Designing an antibody against an Actinomycetes carrier domain

A small, acidic protein poses a chemical problem: a binder must cover its greasy side chains without stranding the charged ones nearby, away from water and with no partner. The target here is a carrier domain-containing protein from Actinomycetes, and the binder is an antibody Fv. Every structure and outcome is computed, with nothing measured in a lab.

Target sequence: MSDGQATATAIHGRLRAVVVNHLRKVPDDVDWTTVPLPDLGLDSLSAIDLVIDIEETFGAQFPADLLVRETFATFASLEAVVTTMVQPA

Starting design: VH: QVQLVESGGGVVRPGRSLRLSCAASGFTFKDYLFNWVRQAPGKGLEWVAYITGRKQNKYYRDSVKGRFTISRDDSKNTLYLQMNSLRTEDTAVYYCARQRALSYGGALVVLGMDVWGLGTTVTVSS VL: DIVMTQSPLSLSVTPGEPASISCRSSQSLRHSEGIYKLDWYLQKPGHSPQLLIYLASNRFSGVPDRFSGSGSGTEYTLKISRVEAEDVGVYYCMQSLQFPKTFGQGTKLEIK

A model of the two together, with the target as the first chain:
Amino acid sequence: MSDGQATATAIHGRLRAVVVNHLRKVPDDVDWTTVPLPDLGLDSLSAIDLVIDIEETFGAQFPADLLVRETFATFASLEAVVTTMVQPA
Amino acid sequence: QVQLVESGGGVVRPGRSLRLSCAASGFTFKDYLFNWVRQAPGKGLEWVAYITGRKQNKYYRDSVKGRFTISRDDSKNTLYLQMNSLRTEDTAVYYCARQRALSYGGALVVLGMDVWGLGTTVTVSS
Amino acid sequence: DIVMTQSPLSLSVTPGEPASISCRSSQSLRHSEGIYKLDWYLQKPGHSPQLLIYLASNRFSGVPDRFSGSGSGTEYTLKISRVEAEDVGVYYCMQSLQFPKTFGQGTKLEIK
Repeated sequence: MSDGQATATAIHGRLRAVVVNHLRKVPDDVDWTTVPLPDLGLDSLSAIDLVIDIEETFGAQFPADLLVRETFATFASLEAVVTTMVQPA
Repeated sequence: QVQLVESGGGVVRPGRSLRLSCAASGFTFKDYLFNWVRQAPGKGLEWVAYITGRKQNKYYRDSVKGRFTISRDDSKNTLYLQMNSLRTEDTAVYYCARQRALSYGGALVVLGMDVWGLGTTVTVSS
Repeated sequence: DIVMTQSPLSLSVTPGEPASISCRSSQSLRHSEGIYKLDWYLQKPGHSPQLLIYLASNRFSGVPDRFSGSGSGTEYTLKISRVEAEDVGVYYCMQSLQFPKTFGQGTKLEIK
């Protein structure tokens, strides 16, 4: 596993732990690769809290231009943004 | 009708405590963020504290950190401000005010304070 | 802390005349493209503040169209095209980009 893959795996696990705390219903069998986060209870108000907790957890500022509906559509879209905030070029 | 009503103000000596309440009606309380804003006699508006949704992330102006605690009880549609170790400079009318988060122009933002309460007066004097 | 500076601090206007209030911030209030975290409030004598303009230029519901907001970056303006007697009070700008949220000093509008 390359250093980029190992870093992505660490971000995935940490981010998932944070995200779950902002959801209302998380089935035991949820497919984290496909499920829309709004279907698990994420809305604009909870997304505000989620961003705060992400910034605290990863020690970096969330990109304000990416505070958009598409970012919070799925776990994958959110993880992509979080990866950029902890792994800037 | 959308309404916020503050209560719990009074006259107290320095070092004492007060608990302010802000009772909400006419809207879904749990869907909003809240602020306390104060205004000393003859002075301008001063933001005091802010609380987010279910996670209750809390923010304070520096002069009240450690002394004041903002909280909310969504089951009672009520916002609170616990004020400990009160000082004369805390003398003011205290307002609660709501804000909403939504997608605006494609971005996730918190909008302005669209509903304010009537205010409750806190006087701290010897 | 972001410092908000209003000018003028007081103005006296004949009914029917325009009025303009300026608000300057010590740093940019840009949240994202086209979105500036600057609001305007009016406090009428003896009343709670009320929202007039949010995100620099959006008129809040029920606010007469003689009120308009503009600006970006560090410079913002509230305009009243024709001042009416009911517009008397103190106008505040407020930034909500960073904590602590901060207000300008206020601009008192009076009728001549």

Numbering is sequential along each chain, with antibody residues marked heavy or light. Each variant is built on and compared with the reference, the best design so far. Initially this is the starting design, whose placement on the target is uncertain.

1. What do heavy A101V and V110D do to the predicted interaction? Result: They loosen it. Both lie in CDR-H3, but neither design docks reliably, so contacts cannot explain the loss.

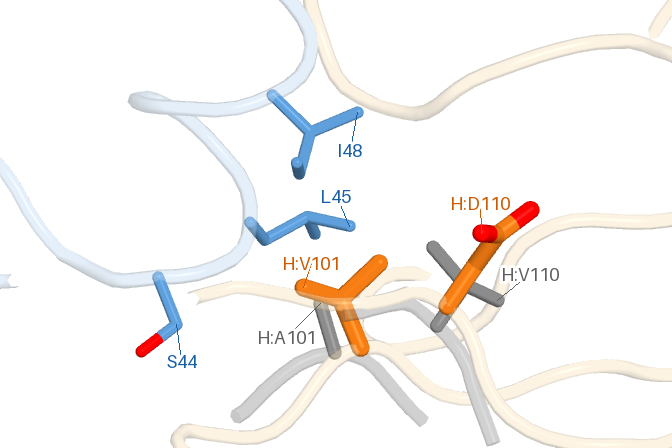
Heavy A101V and V110D, with old side chains gray, new ones orange, and target S44, L45 and I48 blue. The close-ups each come from a single predicted structure, whose polar contacts are dashed; the discussion ignores those that don't recur across predictions.

2. Are heavy D31L in CDR-H1 and heavy R54F in CDR-H2 harmful or helpful to the modelled complex? Result: Harmful. Charged side chains become hydrophobic, and the antibody's position stays unresolved.

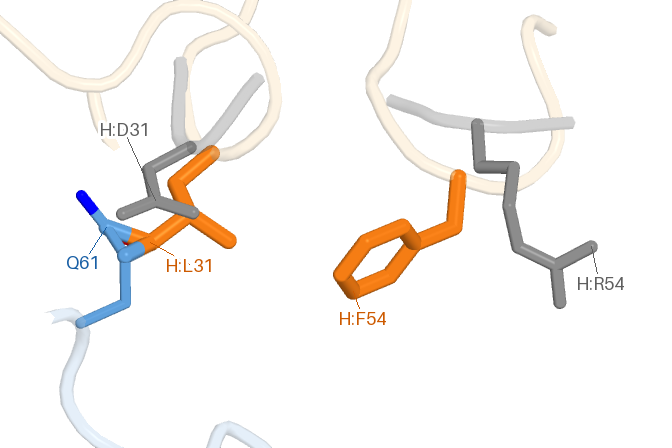
Heavy D31L and R54F with target Q61, the old binder overlaid on the new pose.

3. Is the variant with heavy R54T and N57D predicted to bind worse than the reference? Result: No, they are comparable. Neither new CDR-H2 residue touches the target consistently, and neither is kept.

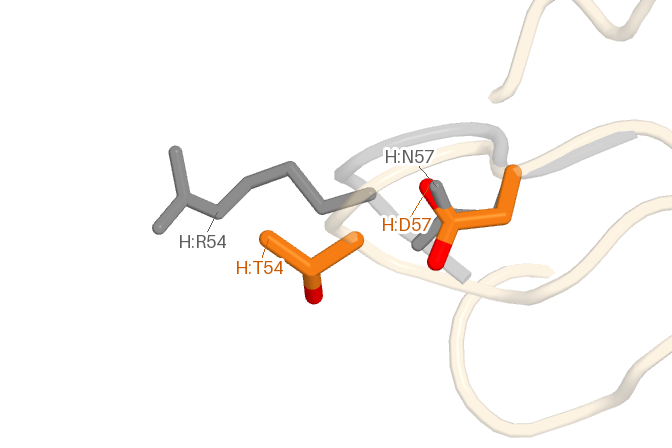
Heavy R54T and N57D, the old binder overlaid on the new pose, with no target residue nearby.

4. Do heavy R54M in CDR-H2 and heavy S103K in CDR-H3 leave predicted binding unchanged? Result: No, it goes down. A positive charge moves between loops, but there is no trustworthy structure to show why binding should suffer.

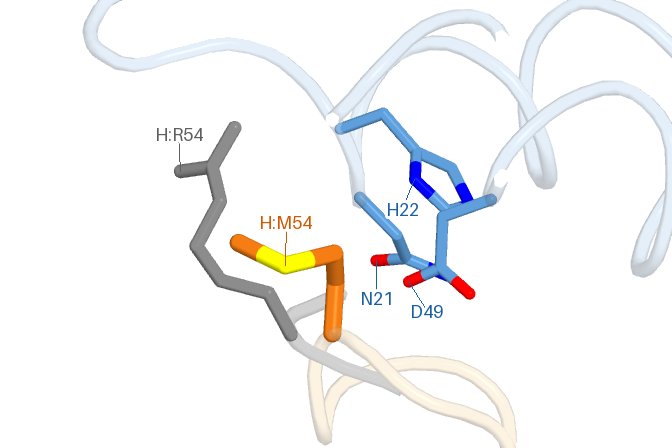
Heavy R54M with target N21, H22 and D49, the old binder overlaid on the new pose.

5. What does heavy D31S do to the computed interaction? Result: It loosens it. CDR-H1 loses a negative charge, and docking remains too uncertain to supply a reason.

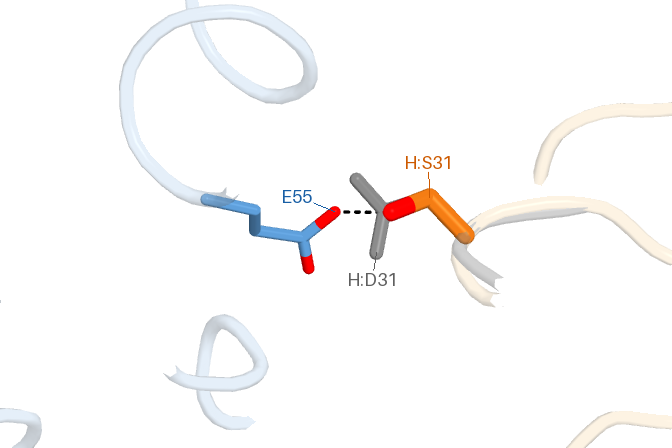
Heavy D31S with target E55, the old binder overlaid on the new pose.

6. Do heavy L102I and L108P harm or help the predicted complex? Result: They harm it. Proline removes a backbone NH and may constrain CDR-H3, but the swaps come together and their contacts are unknown.

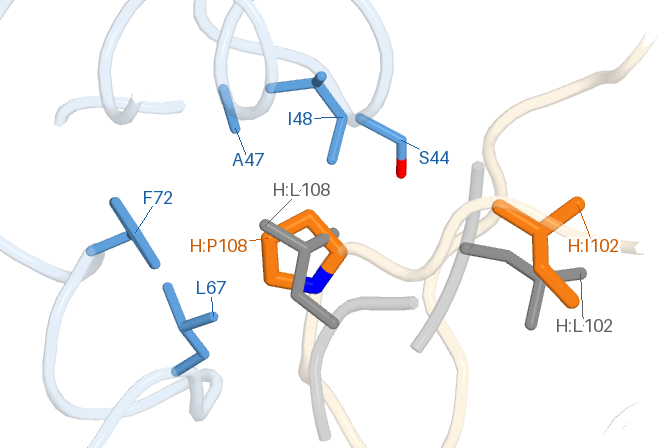
Heavy L102I and L108P with target S44, A47, I48, L67 and F72.

7. Is the heavy A107V variant expected to bind worse than the reference? Result: No, far better. The previously unsettled antibody now has a defined position, with this CDR-H3 valine against target L67. The larger hydrophobic side chain may help seat the loop. This variant becomes the reference.

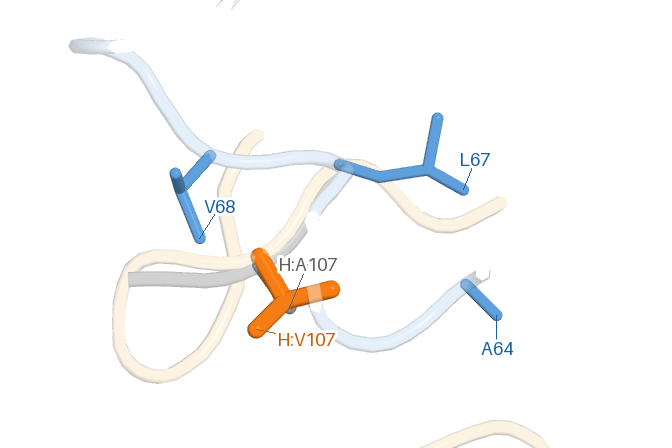
Heavy A107V with target A64, L67 and V68.

8. Do heavy L33Y and R54T leave computed binding unchanged? Result: Yes, roughly. In the reference, heavy L33 in CDR-H1 rests on target L45, and heavy R54 hydrogen-bonds to the backbone of target N21. Neither replacement holds a contact, and the antibody sits differently, so the tie need not mean those contacts are dispensable. The reference stays.

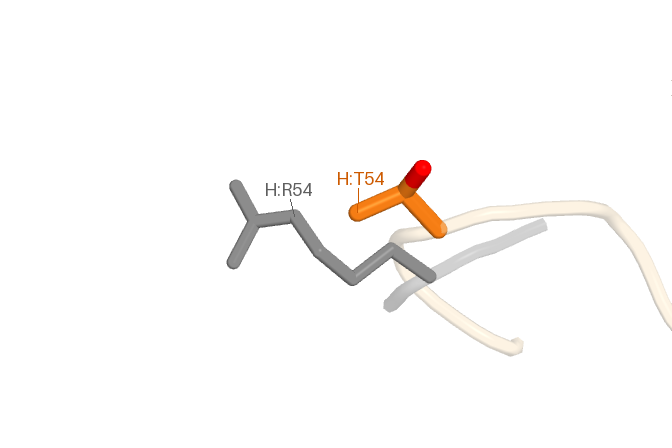
Heavy R54T, the old binder overlaid on the new pose, with no target residue nearby.

9. What does light S32I do to the modelled interaction? Result: It loosens it greatly. This CDR-L1 serine meets target A64 and D65, whereas isoleucine keeps only D65. Heavy G106 gains a backbone hydrogen bond with target R69, but heavy A101, heavy V107 and light H31 lose target I48, L67 and A64, respectively. The added bulk probably disturbs neighbouring packing.

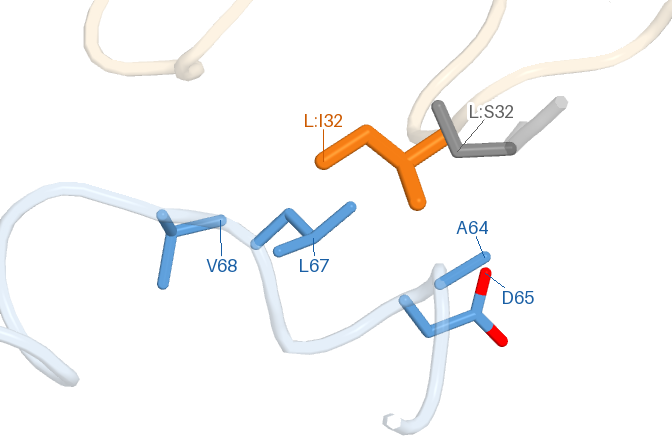
Light S32I with target A64, D65, L67 and V68.

10. Are heavy R54Q and G106L harmful or helpful to the predicted complex? Result: Harmful. The antibody shifts, losing both heavy R54's hydrogen bond to target N21 and heavy G106's glancing contact with target L67, V68 and R69. Leucine may crowd CDR-H3, though either swap could be responsible.

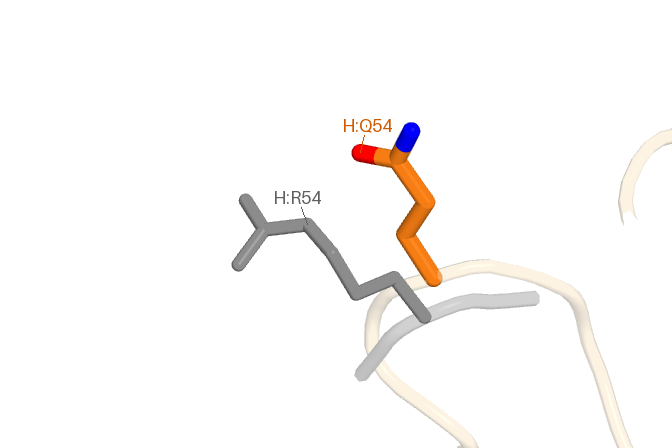
Heavy R54Q, the old binder overlaid on the new pose, with no target residue nearby.

11. Is the variant with heavy K30S and N57H predicted to bind worse than the reference? Result: No, far better. Heavy position 30 in CDR-H1 only grazes target L45, before and after. Heavy N57 hydrogen-bonds to target D49 and touches I52; histidine lies against both and hydrogen-bonds to target D53. The heavy R54 backbone also gains a hydrogen bond to target D49. The polar ring plausibly suits this partly acidic, partly greasy helix, but neither swap is tested alone. Both carry forward.

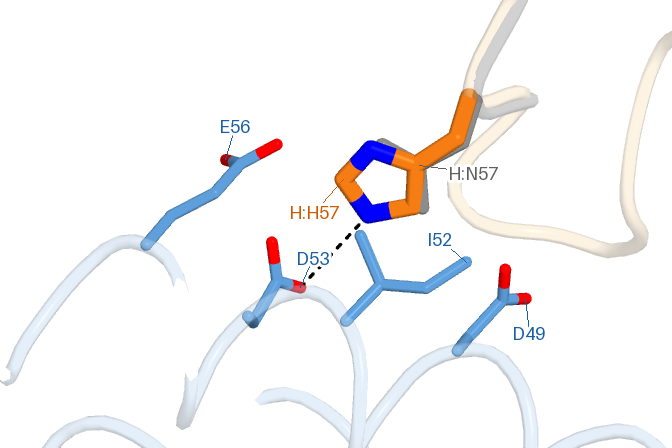
Heavy N57H with target D49, I52, D53 and E56.

12. Does heavy L102E leave predicted binding unchanged? Result: Yes, essentially. Leucine and glutamate both merely brush target S44, which may explain the tolerance. The reference keeps leucine.

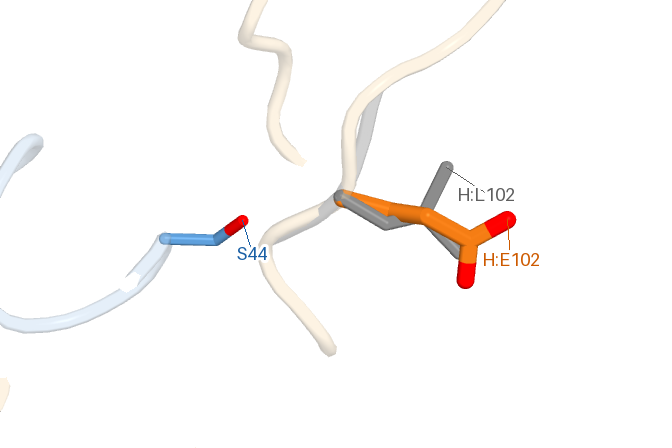
Heavy L102E with target S44.

13. What do heavy K55S and H57G do to the computed interaction? Result: They loosen it greatly. Heavy K55 in CDR-H2 lies against target N21, H22 and D49, with hydrogen bonds to N21 and D49, while heavy H57 covers the adjoining helix surface. With both shortened, the antibody no longer docks reliably.

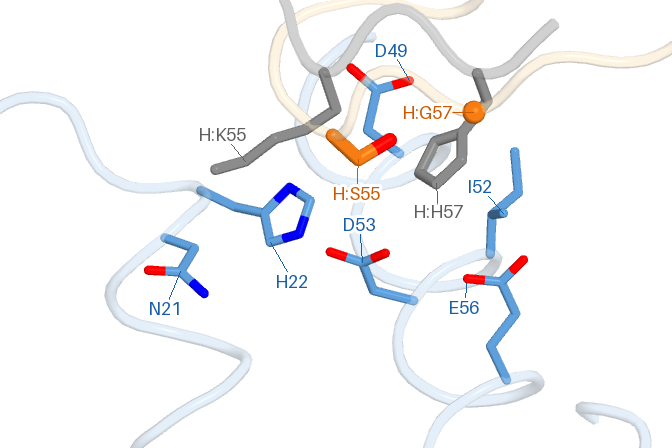
Heavy K55S and H57G with target N21, H22, D49, I52, D53 and E56.

14. Is heavy K55G harmful or helpful to the modelled complex? Result: Harmful. Glycine maintains none of lysine's contacts, and a new hydrogen bond from heavy H57 to target D49 does not compensate. Lysine's reach toward target N21 and H22 appears to matter.

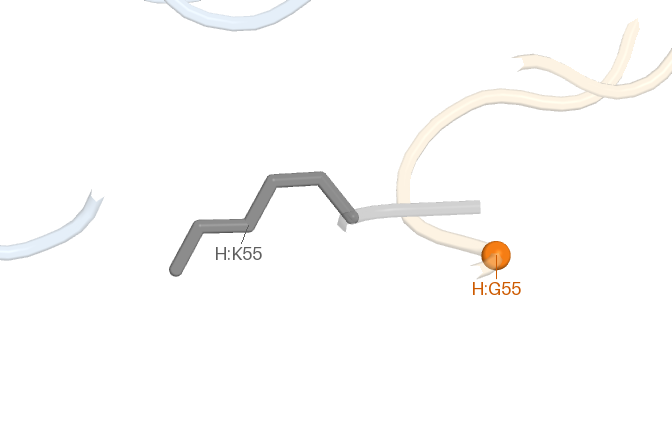
Heavy K55G, the old binder overlaid on the new pose, with no target residue nearby.

15. Is the heavy H57R variant expected to bind worse than the reference? Result: Yes, far worse. Arginine still touches target I52 and forms salt bridges with target D53 and E56, but loses histidine's packing against D49. Fit may matter more than charge here, although the contacts do not fully explain so large a drop.

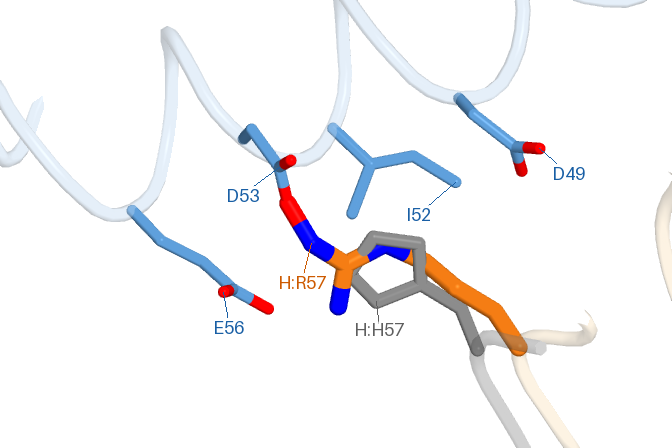
Heavy H57R with target D49, I52, D53 and E56.

16. Do heavy L102D and S103W leave predicted binding unchanged? Result: No, it goes up. Both old residues only skim target S44, as does the aspartate, but tryptophan spreads across target S44, V68, R69 and F72. Heavy A101 and G106 gain backbone hydrogen bonds to target S44 and R69, respectively, and heavy L108 reaches target F72. Meanwhile heavy V107 leaves target L67, and light H31 and S32 leave target A64. The broad ring may help by covering hydrophobic surface, but its effect is not isolated. Both swaps are kept.

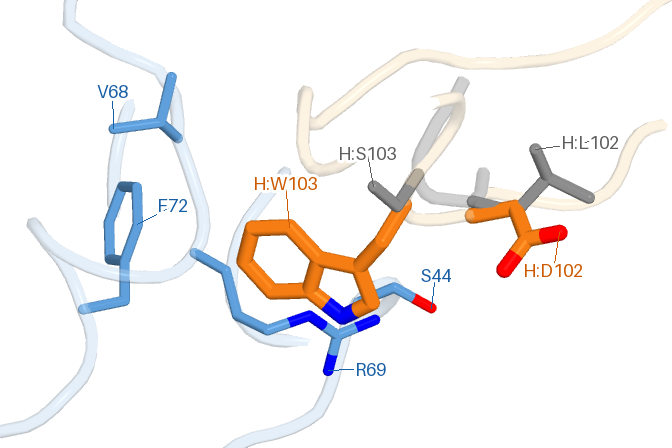
Heavy L102D and S103W with target S44, V68, R69 and F72.

The best design overall carries heavy K30S, N57H, L102D, S103W and A107V. It is predicted to bind far better than the start, through a confidently modelled interface.

Final design: VH: QVQLVESGGGVVRPGRSLRLSCAASGFTFSDYLFNWVRQAPGKGLEWVAYITGRKQHKYYRDSVKGRFTISRDDSKNTLYLQMNSLRTEDTAVYYCARQRADWYGGVLVVLGMDVWGLGTTVTVSS VL: DIVMTQSPLSLSVTPGEPASISCRSSQSLRHSEGIYKLDWYLQKPGHSPQLLIYLASNRFSGVPDRFSGSGSGTEYTLKISRVEAEDVGVYYCMQSLQFPKTFGQGTKLEIK

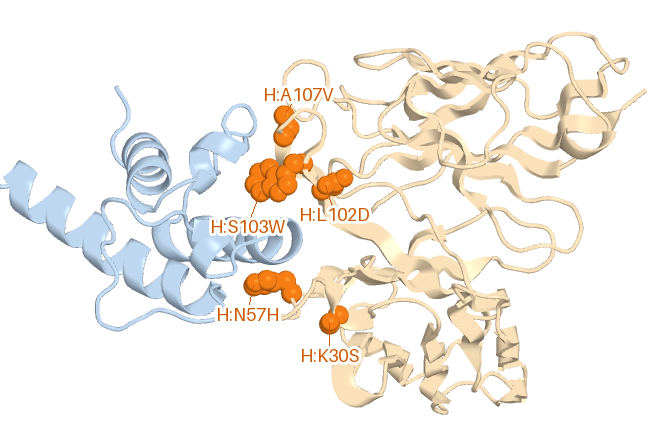
The whole final complex, target pale blue and binder pale orange, with side chains that differ from the start as orange spheres.

What does this target want from a binder? Around target N21, D49 and D53, the predictions favor a CDR-H2 rich in hydrogen bonds: heavy T52 and R54, a long lysine at heavy 55 and a compact polar ring at heavy 57. Heavy R54 sits near the like-charged target R24, yet none of the paired swaps replacing it improves predicted binding.

Across target I48, L67, V68 and F72, they favor a hydrophobic CDR-H3, with heavy A101, W103, L108 and V110 supported by backbone hydrogen bonds to target S44, L67 and R69. Valine is preferred to alanine at heavy 107, although its direct contact does not persist. At the edges, heavy L33 covers target L45, while target D65 takes a salt bridge from light R30, a backbone hydrogen bond from light E33 and packing from the small light S32.

The predictions argue against bulky isoleucine at light 32, removing the side chain at heavy 55, and choosing arginine at heavy 57 simply because the facing surface is acidic.